Side-chain replacements in a minibinder against a bacterial nucleotidyltransferase domain-containing protein

The target is a nucleotidyltransferase domain-containing protein from bacteria.

Target sequence: MAAQMSGDFSGTNVIDQKFIDDVVERLVKIEPAKIILFGSYADGTAHADSDVDILVIKTSVGSKIKEMIAARKLLKGLKKPFDVIVTTIAEFEFYRNQVNSVHHAADKSGHLIYGR

Starting binder: SPLSKRTQKKLAEFLEEAEREGNLRMYAAFESPDVIAYITKEDIEEFLEITEEYGGERRARKIAVLRRILEILDEE

Computed backbone of the complex, before any changes:
């Protein structure tokens, strides 16, 4: 269940389950294995200008930059600034133990919104 | 076709510096050798357009990184 974070913002709208469902519905087109919401929207510290931090984990990736562009385009209608990182299962497993990585941040404090 | 080895090295060095300055998201986006080798101006320009359109608190830092990558590619 996505958290509704009203009261933590300067009077802006919050992310709810409907928003999360829309994100997932759009992003499944790039064939993710897992999708993790992390960062300020996951820990409840987001502001109106905060990026929505998304980690997309795939079994394989041809071009990360083209995948990230495709993901950002799929999300345009949601009217939020997204920061989408595309990675592989192998990279996620390696970097989840590296405290300075976005993979570690997603693993430690993120919310799995798609996949097992 | 891949970028020259000289340009790949300049990009890698810049991205390592950006990581040390705490720009983790841009590092993660470009960290693998195959991403660096096949970056095109068109991809970076498209990424820049999307970033400028939607804002966000990291917008200025992302734009600065992307513009620097374009400068390096212009030297190719």
């Amino acid at each position: 269940m996505a958290a509704q974070m009203s009261g933590d913002f300067s009077g802006t709208n919050v992310i709810d389950q409907k928003f999360i469902d829309d994100v997932v519905e759009r992003l499944v087109k790039i064939e993710p294995a897992k999708i993790i919401l992390f960062g300020s929207y996951a820990d409840g510290t987001a502001h109106a200008d905060s990026d929505v931090d998304i980690l997309v984990i795939k079994t394989s990736v041809g071009s990360k930059i083209k995948e990230m562009i495709a993901a950002r385009k799929l999300l345009k209608g949601l009217k939020k600034p997204f920061d989408v990182i595309v990675t592989t299962i192998a990279e996620f497993e390696f970097y989840r133990n590296q405290v300075n990585s976005v993979h570690h941040a997603a693993d430690k404090s993120g919310h799995l919104i798609y996949g097992r | 076709s891949p970028l020259s080895k000289r340009t790949q090295k300049k990009l890698a060095e810049f991205l390592e510096e950006a990581e040390r300055e705490g720009n983790l998201r841009m590092y993660a986006a470009f960290e693998s050798p195959d991403v660096i080798a096949y970056i095109t101006k068109e991809d970076i320009e498209e990424f820049l357009e999307i970033t400028e359109e939607y804002g966000g608190e990291r917008r200025a830092r992302k734009i600065a990184v992307l513009r620097r990558i374009l400068e390096i590619l212009d030297e190719e």

All structures and binding effects described here are computed predictions, not measurements.

The first candidate has glutamine in place of both Glu46, in helix 4, and Glu57, in a loop. In this variant, the binder's predicted hold on the target is about unchanged. Gln46 still rests on target Ile69 and trades a salt bridge to target Lys73 for a hydrogen bond. Gln57 keeps the backbone hydrogen bond to target Asp49 and adds a hydrogen bond to target His47. Neither charge appears essential, and the starting design remains the incumbent, the best so far.

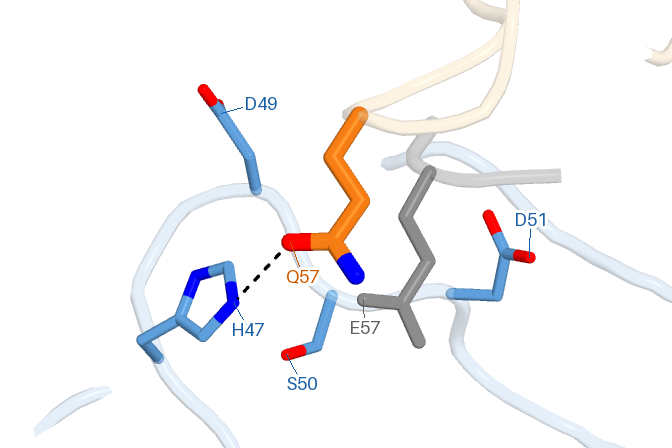
Glutamine (orange) in place of Glu57 (gray), with target His47, Asp49, Ser50 and Asp51 in blue. Dashes in these pictures mark polar contacts in a single prediction; some don't hold up in repeat predictions, and the text doesn't count them.

Against the target, tyrosine in place of Arg58, in helix 5, makes for an essentially unchanged binder in the prediction. The arginine forms salt bridges with target Asp51, Asp53 and Asp83, whereas tyrosine only grazes Asp51. Binder Met26 gains a contact with target Asp83, which may offset the loss. The incumbent stays.

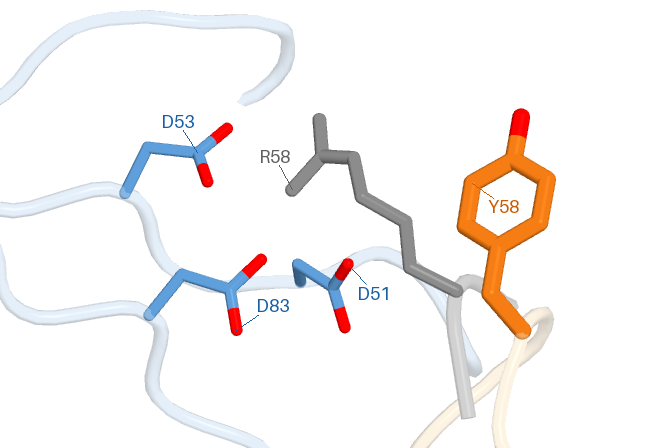
Tyrosine in place of Arg58, with target Asp51, Asp53 and Asp83.

Leucine in place of Arg58 is predicted to be a probable wash. Again the salt bridges give way to a faint touch on target Asp51, and binder Met26 reaches target Asp83. Those bridges may be worth little in this background, perhaps because pairing charges means stripping water from them. Arg58 is retained.

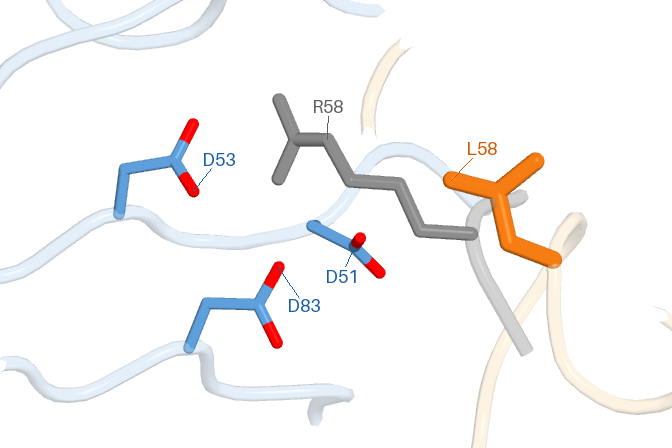
Leucine in place of Arg58, with target Asp51, Asp53 and Asp83.

If the binder takes methionine in place of Ile50, in helix 4, its complex with the target is expected to form about as readily. Isoleucine lies against target Arg72 and Lys73, while methionine keeps only Arg72. The longer, more flexible side chain brings no evident benefit and is not kept.

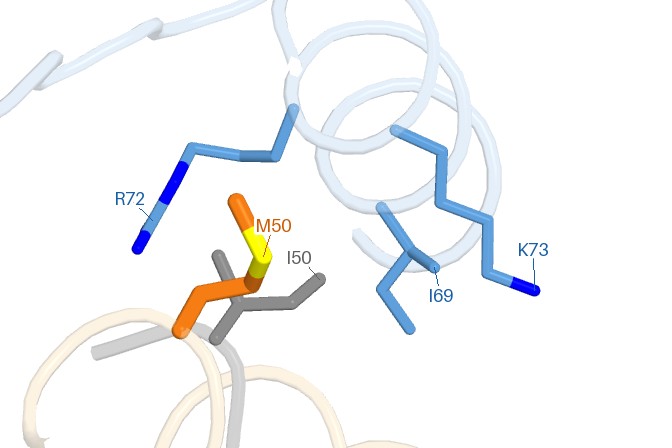
Methionine in place of Ile50, with target Ile69, Arg72 and Lys73.

Carrying leucine in place of Ile50, the binder is predicted to attach more firmly. Leucine keeps the contacts with target Arg72 and Lys73, extends to Lys76, and adds a backbone hydrogen bond to Arg72. Binder Val35 and Ile39 also settle against target Ile65. Arginine and lysine have hydrocarbon stems beneath their charges, and leucine, branching farther from the backbone than isoleucine, plausibly fits them better. This candidate becomes the incumbent.

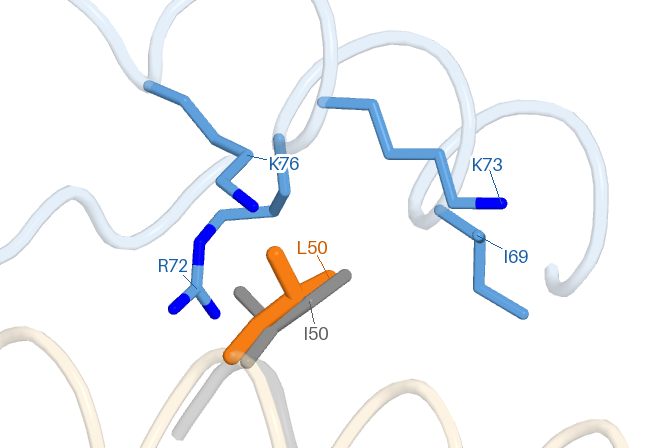
Leucine in place of Ile50, with target Ile69, Arg72, Lys73 and Lys76.

Lysine in place of Leu24, in helix 2, leaves the design a stronger predicted binder. Leu24 has no lasting target contact in the incumbent, and lysine merely brushes target Asn100 and Val102. The gain may be indirect: binder Arg25 now leans on target Asp83, and binder Tyr54 hydrogen-bonds to the backbone of target Lys79. Lys24 is carried forward.

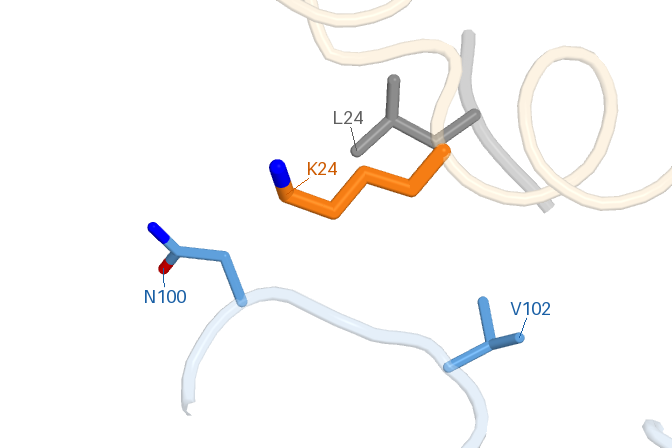
Lysine in place of Leu24, with target Asn100 and Val102.

In the candidate with glutamate in place of Thr51, in helix 4, the modelled hold on the target is weaker. Threonine hardly meets target Arg72, while glutamate forms a salt bridge with it. However, binder Phe47 loses target Ile65, binder Leu50 loses target Lys73, and binder Tyr54 loses its bond to target Lys79. The new charge pair may come at the expense of the surrounding fit, and Thr51 stays.

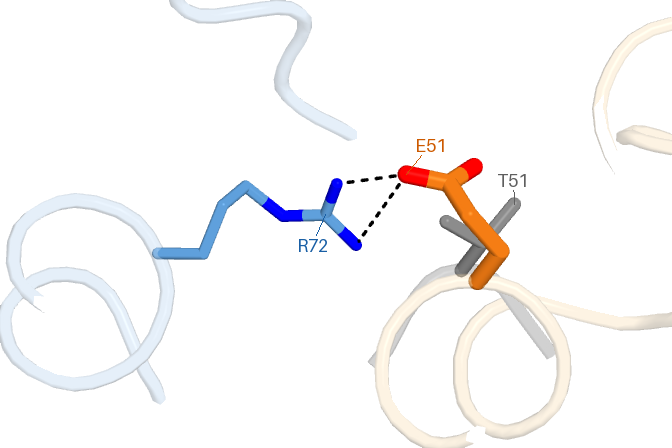
Glutamate in place of Thr51, with target Arg72.

Glutamate in place of Leu50 makes for a worse predicted binder. Leucine spans target Ile69, Arg72, Lys73 and Lys76, and glutamate exchanges all of that for a salt bridge to Arg72. Binder Glu53 also loses its salt bridge to target Lys76. Although this patch is positively charged, it seems to prefer a nonpolar partner here. The incumbent keeps leucine.

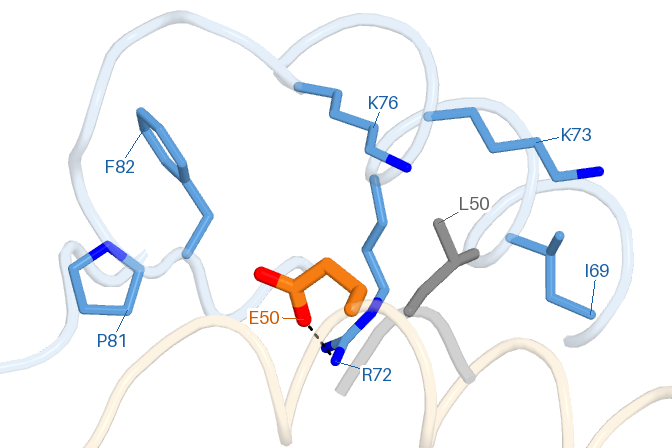
Glutamate in place of Leu50, with target Ile69, Arg72, Lys73, Lys76, Pro81 and Phe82.

Leucine in place of Arg25, in helix 2, together with methionine in place of Ile39, in a loop, is computed to be a probable improvement. Leu25 gives up a salt bridge to target Asp53 but stays against target Phe38 and Asp83 and adds Val102, a partly hydrophobic setting that should suit it. Met39 just reaches target Ile65, where the incumbent's isoleucine makes no stable contact. Neither replacement is tested alone, so the credit cannot be divided, and both enter the incumbent.

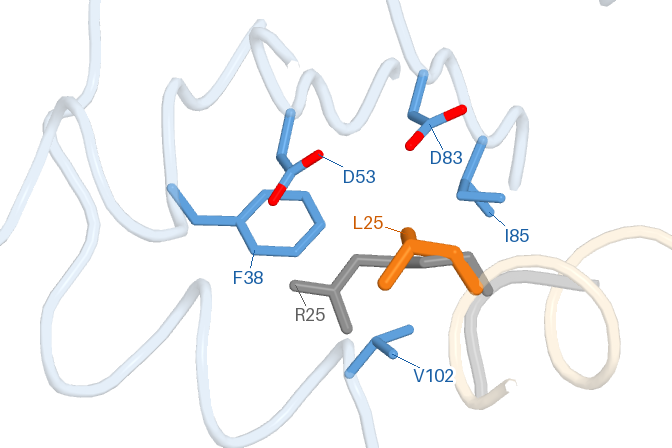
Leucine in place of Arg25, with target Phe38, Asp53, Asp83, Ile85 and Val102.

If the binder takes glutamate in place of Leu50 and isoleucine in place of Lys62, in helix 5, the complex is expected to form far less readily. Glu50 only skims target Arg72, Lys73 and Lys76, which leucine covers closely. Ile62 forfeits lysine's salt bridges to target Asp51 and Asp83. The drop is larger than with Glu50 alone, suggesting that Lys62 matters, though the background has also changed. Neither replacement is kept.

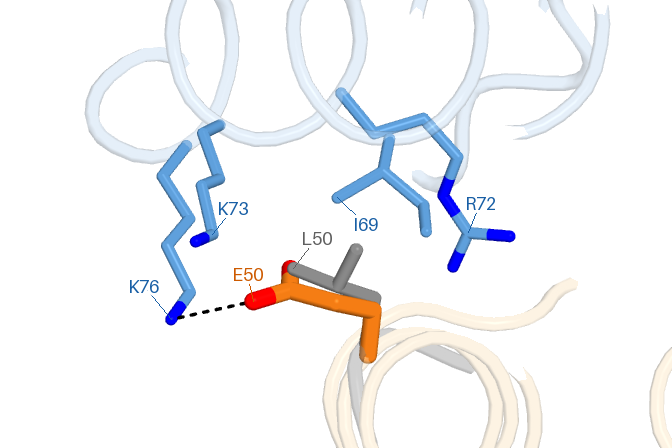
Glutamate in place of Leu50, with target Ile69, Arg72, Lys73 and Lys76.

Carrying glutamine in place of Thr51, the binder is predicted to attach much less firmly. Both side chains make only glancing contact with target Arg72, and glutamine also brushes target Asp83. Binder Glu53 loses its salt bridge to target Lys76, but the contacts do not readily explain so large a drop. Since glutamate also fares badly, this position may have little room for a longer side chain. The incumbent stands.

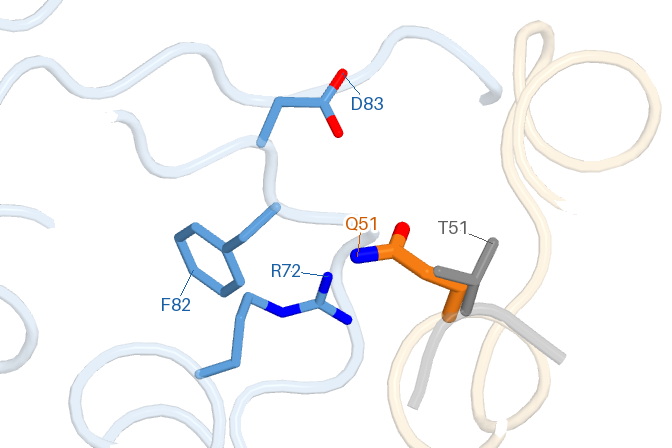
Glutamine in place of Thr51, with target Arg72, Phe82 and Asp83.

Glutamine in place of Glu31, in helix 2, leaves an about equally good binder in the model. Either residue scarcely reaches target Tyr95, so the charge at this peripheral position probably matters little. Glu31 is retained.

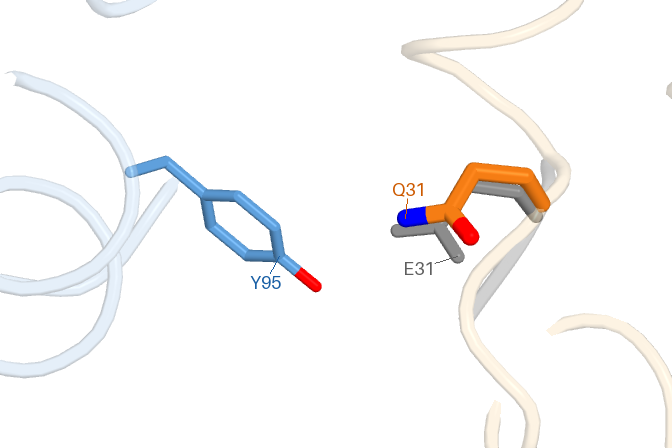
Glutamine in place of Glu31, with target Tyr95.

In the candidate with glutamine in place of Glu57 alone, the predicted hold is about the same. The backbone-to-backbone hydrogen bond with target Asp49 persists, while contact with target Ser50 gives way to a backbone hydrogen bond to target Asp51. A loop that docks through its main chain can plausibly accept either side chain. The incumbent is unchanged.

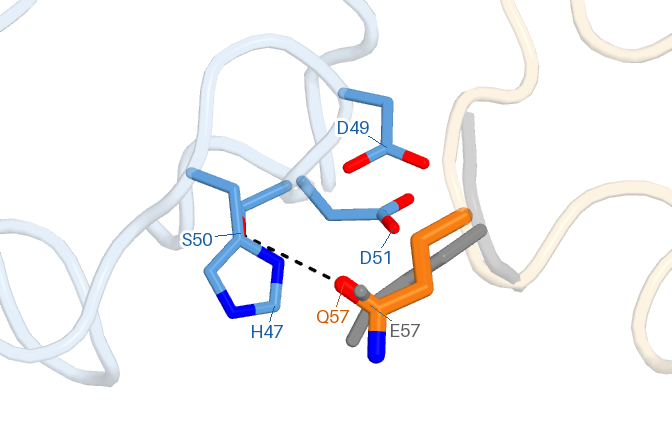
Glutamine in place of Glu57, with target His47, Asp49, Ser50 and Asp51.

Against the target, serine in place of Tyr54, in helix 4, makes for a better predicted binder. Tyrosine rests on target Lys79, whereas serine lightly touches target Arg72 and Pro81, and binder Leu50 loses target Lys76. These thinner contacts do not explain the gain, although removing a bulky ring might relieve crowding. Ser54 joins the incumbent.

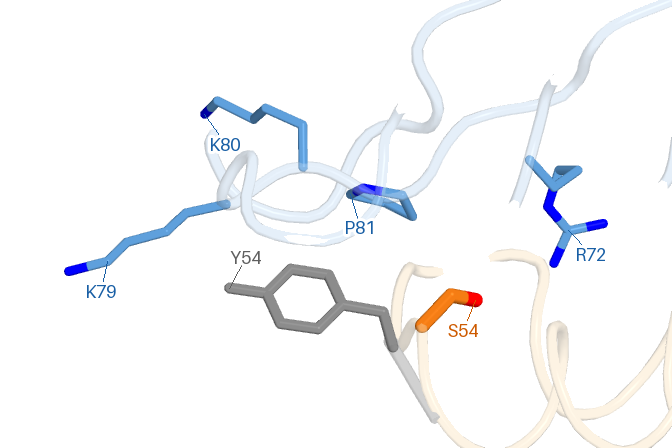
Serine in place of Tyr54, with target Arg72, Lys79, Lys80 and Pro81.

Phenylalanine in place of Arg58 is computed to be a probable impairment. The salt bridges to target Asp51, Asp53 and Asp83 disappear, leaving a marginal contact with Asp51. Tyrosine and leucine lose the same bridges without penalty in the starting design, so that loss cannot be the whole explanation. The contact between binder Met26 and target Asp83 is not gained this time, and the altered background may depend more on arginine. Arg58 stays.

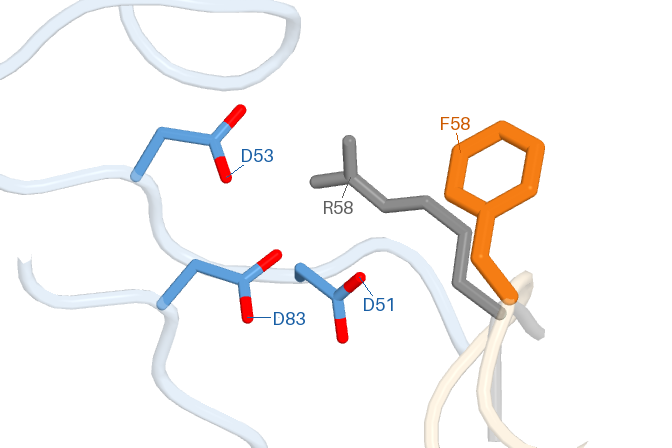
Phenylalanine in place of Arg58, with target Asp51, Asp53 and Asp83.

If the binder takes isoleucine in place of Glu46, the complex is expected to form about as readily. Isoleucine stays against target Ile69 but drops the salt bridge to target Lys73. As the earlier glutamine also suggests, that bridge looks dispensable. The replacement is not carried forward.

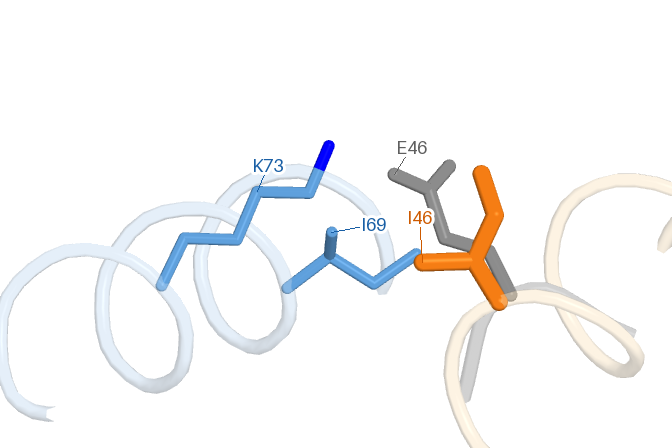
Isoleucine in place of Glu46, with target Ile69 and Lys73.

The best design overall is this incumbent, which carries lysine in place of Leu24, leucine in place of Arg25, methionine in place of Ile39, leucine in place of Ile50 and serine in place of Tyr54. It is predicted to bind far better than the starting design, and its interface is modelled with confidence.

Final binder: SPLSKRTQKKLAEFLEEAEREGNKLMYAAFESPDVIAYMTKEDIEEFLELTEESGGERRARKIAVLRRILEILDEE

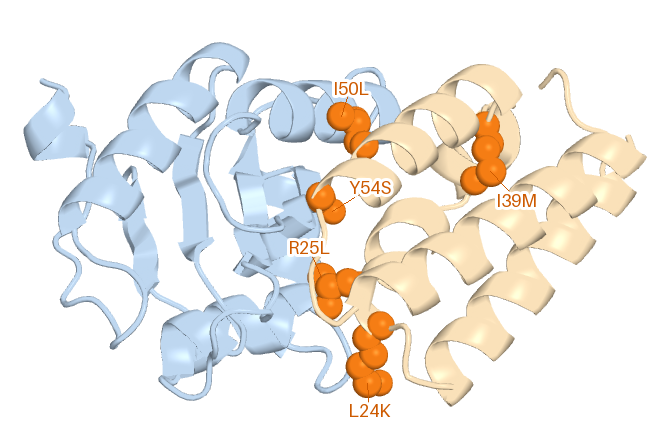
The whole final complex, with the target pale blue, the binder pale orange and the side chains that differ from the start as orange spheres.

The predictions favor a binder that lays nonpolar side chains along the target helix running from Lys64 to Lys73. Binder Ala29, Phe30, Val35 and Phe47 cover target Lys64, Ile65 and Met68, though none of them is varied here. The clearest preference is at binder position 50, against target Ile69, Arg72 and Lys73, where leucine does better than isoleucine, methionine or glutamate. Binder Leu25 covers a second patch at target Phe38 and Ile85, although its benefit is seen only together with Met39.

Facing the target's acidic cluster of Asp51, Asp53 and Asp83, the predictions favor keeping the binder's positive Arg58 and Lys62. The evidence for Arg58 is mixed, and Lys62 is replaced only as part of a pair. Binder Asp43 and Glu53 supply the opposite charge to target Lys66 and Lys76. Around the edges, the binder does best with lysine at 24 and small polar residues at 51 and 54, while positions 31, 46 and 57 tolerate losing their charge.

The changes to avoid in the binder are glutamate at 50, glutamate or glutamine at 51, and phenylalanine at 58. A new salt bridge is no guarantee of improvement: both candidates that gain one with target Arg72 lose nearby packing and are predicted to bind more weakly.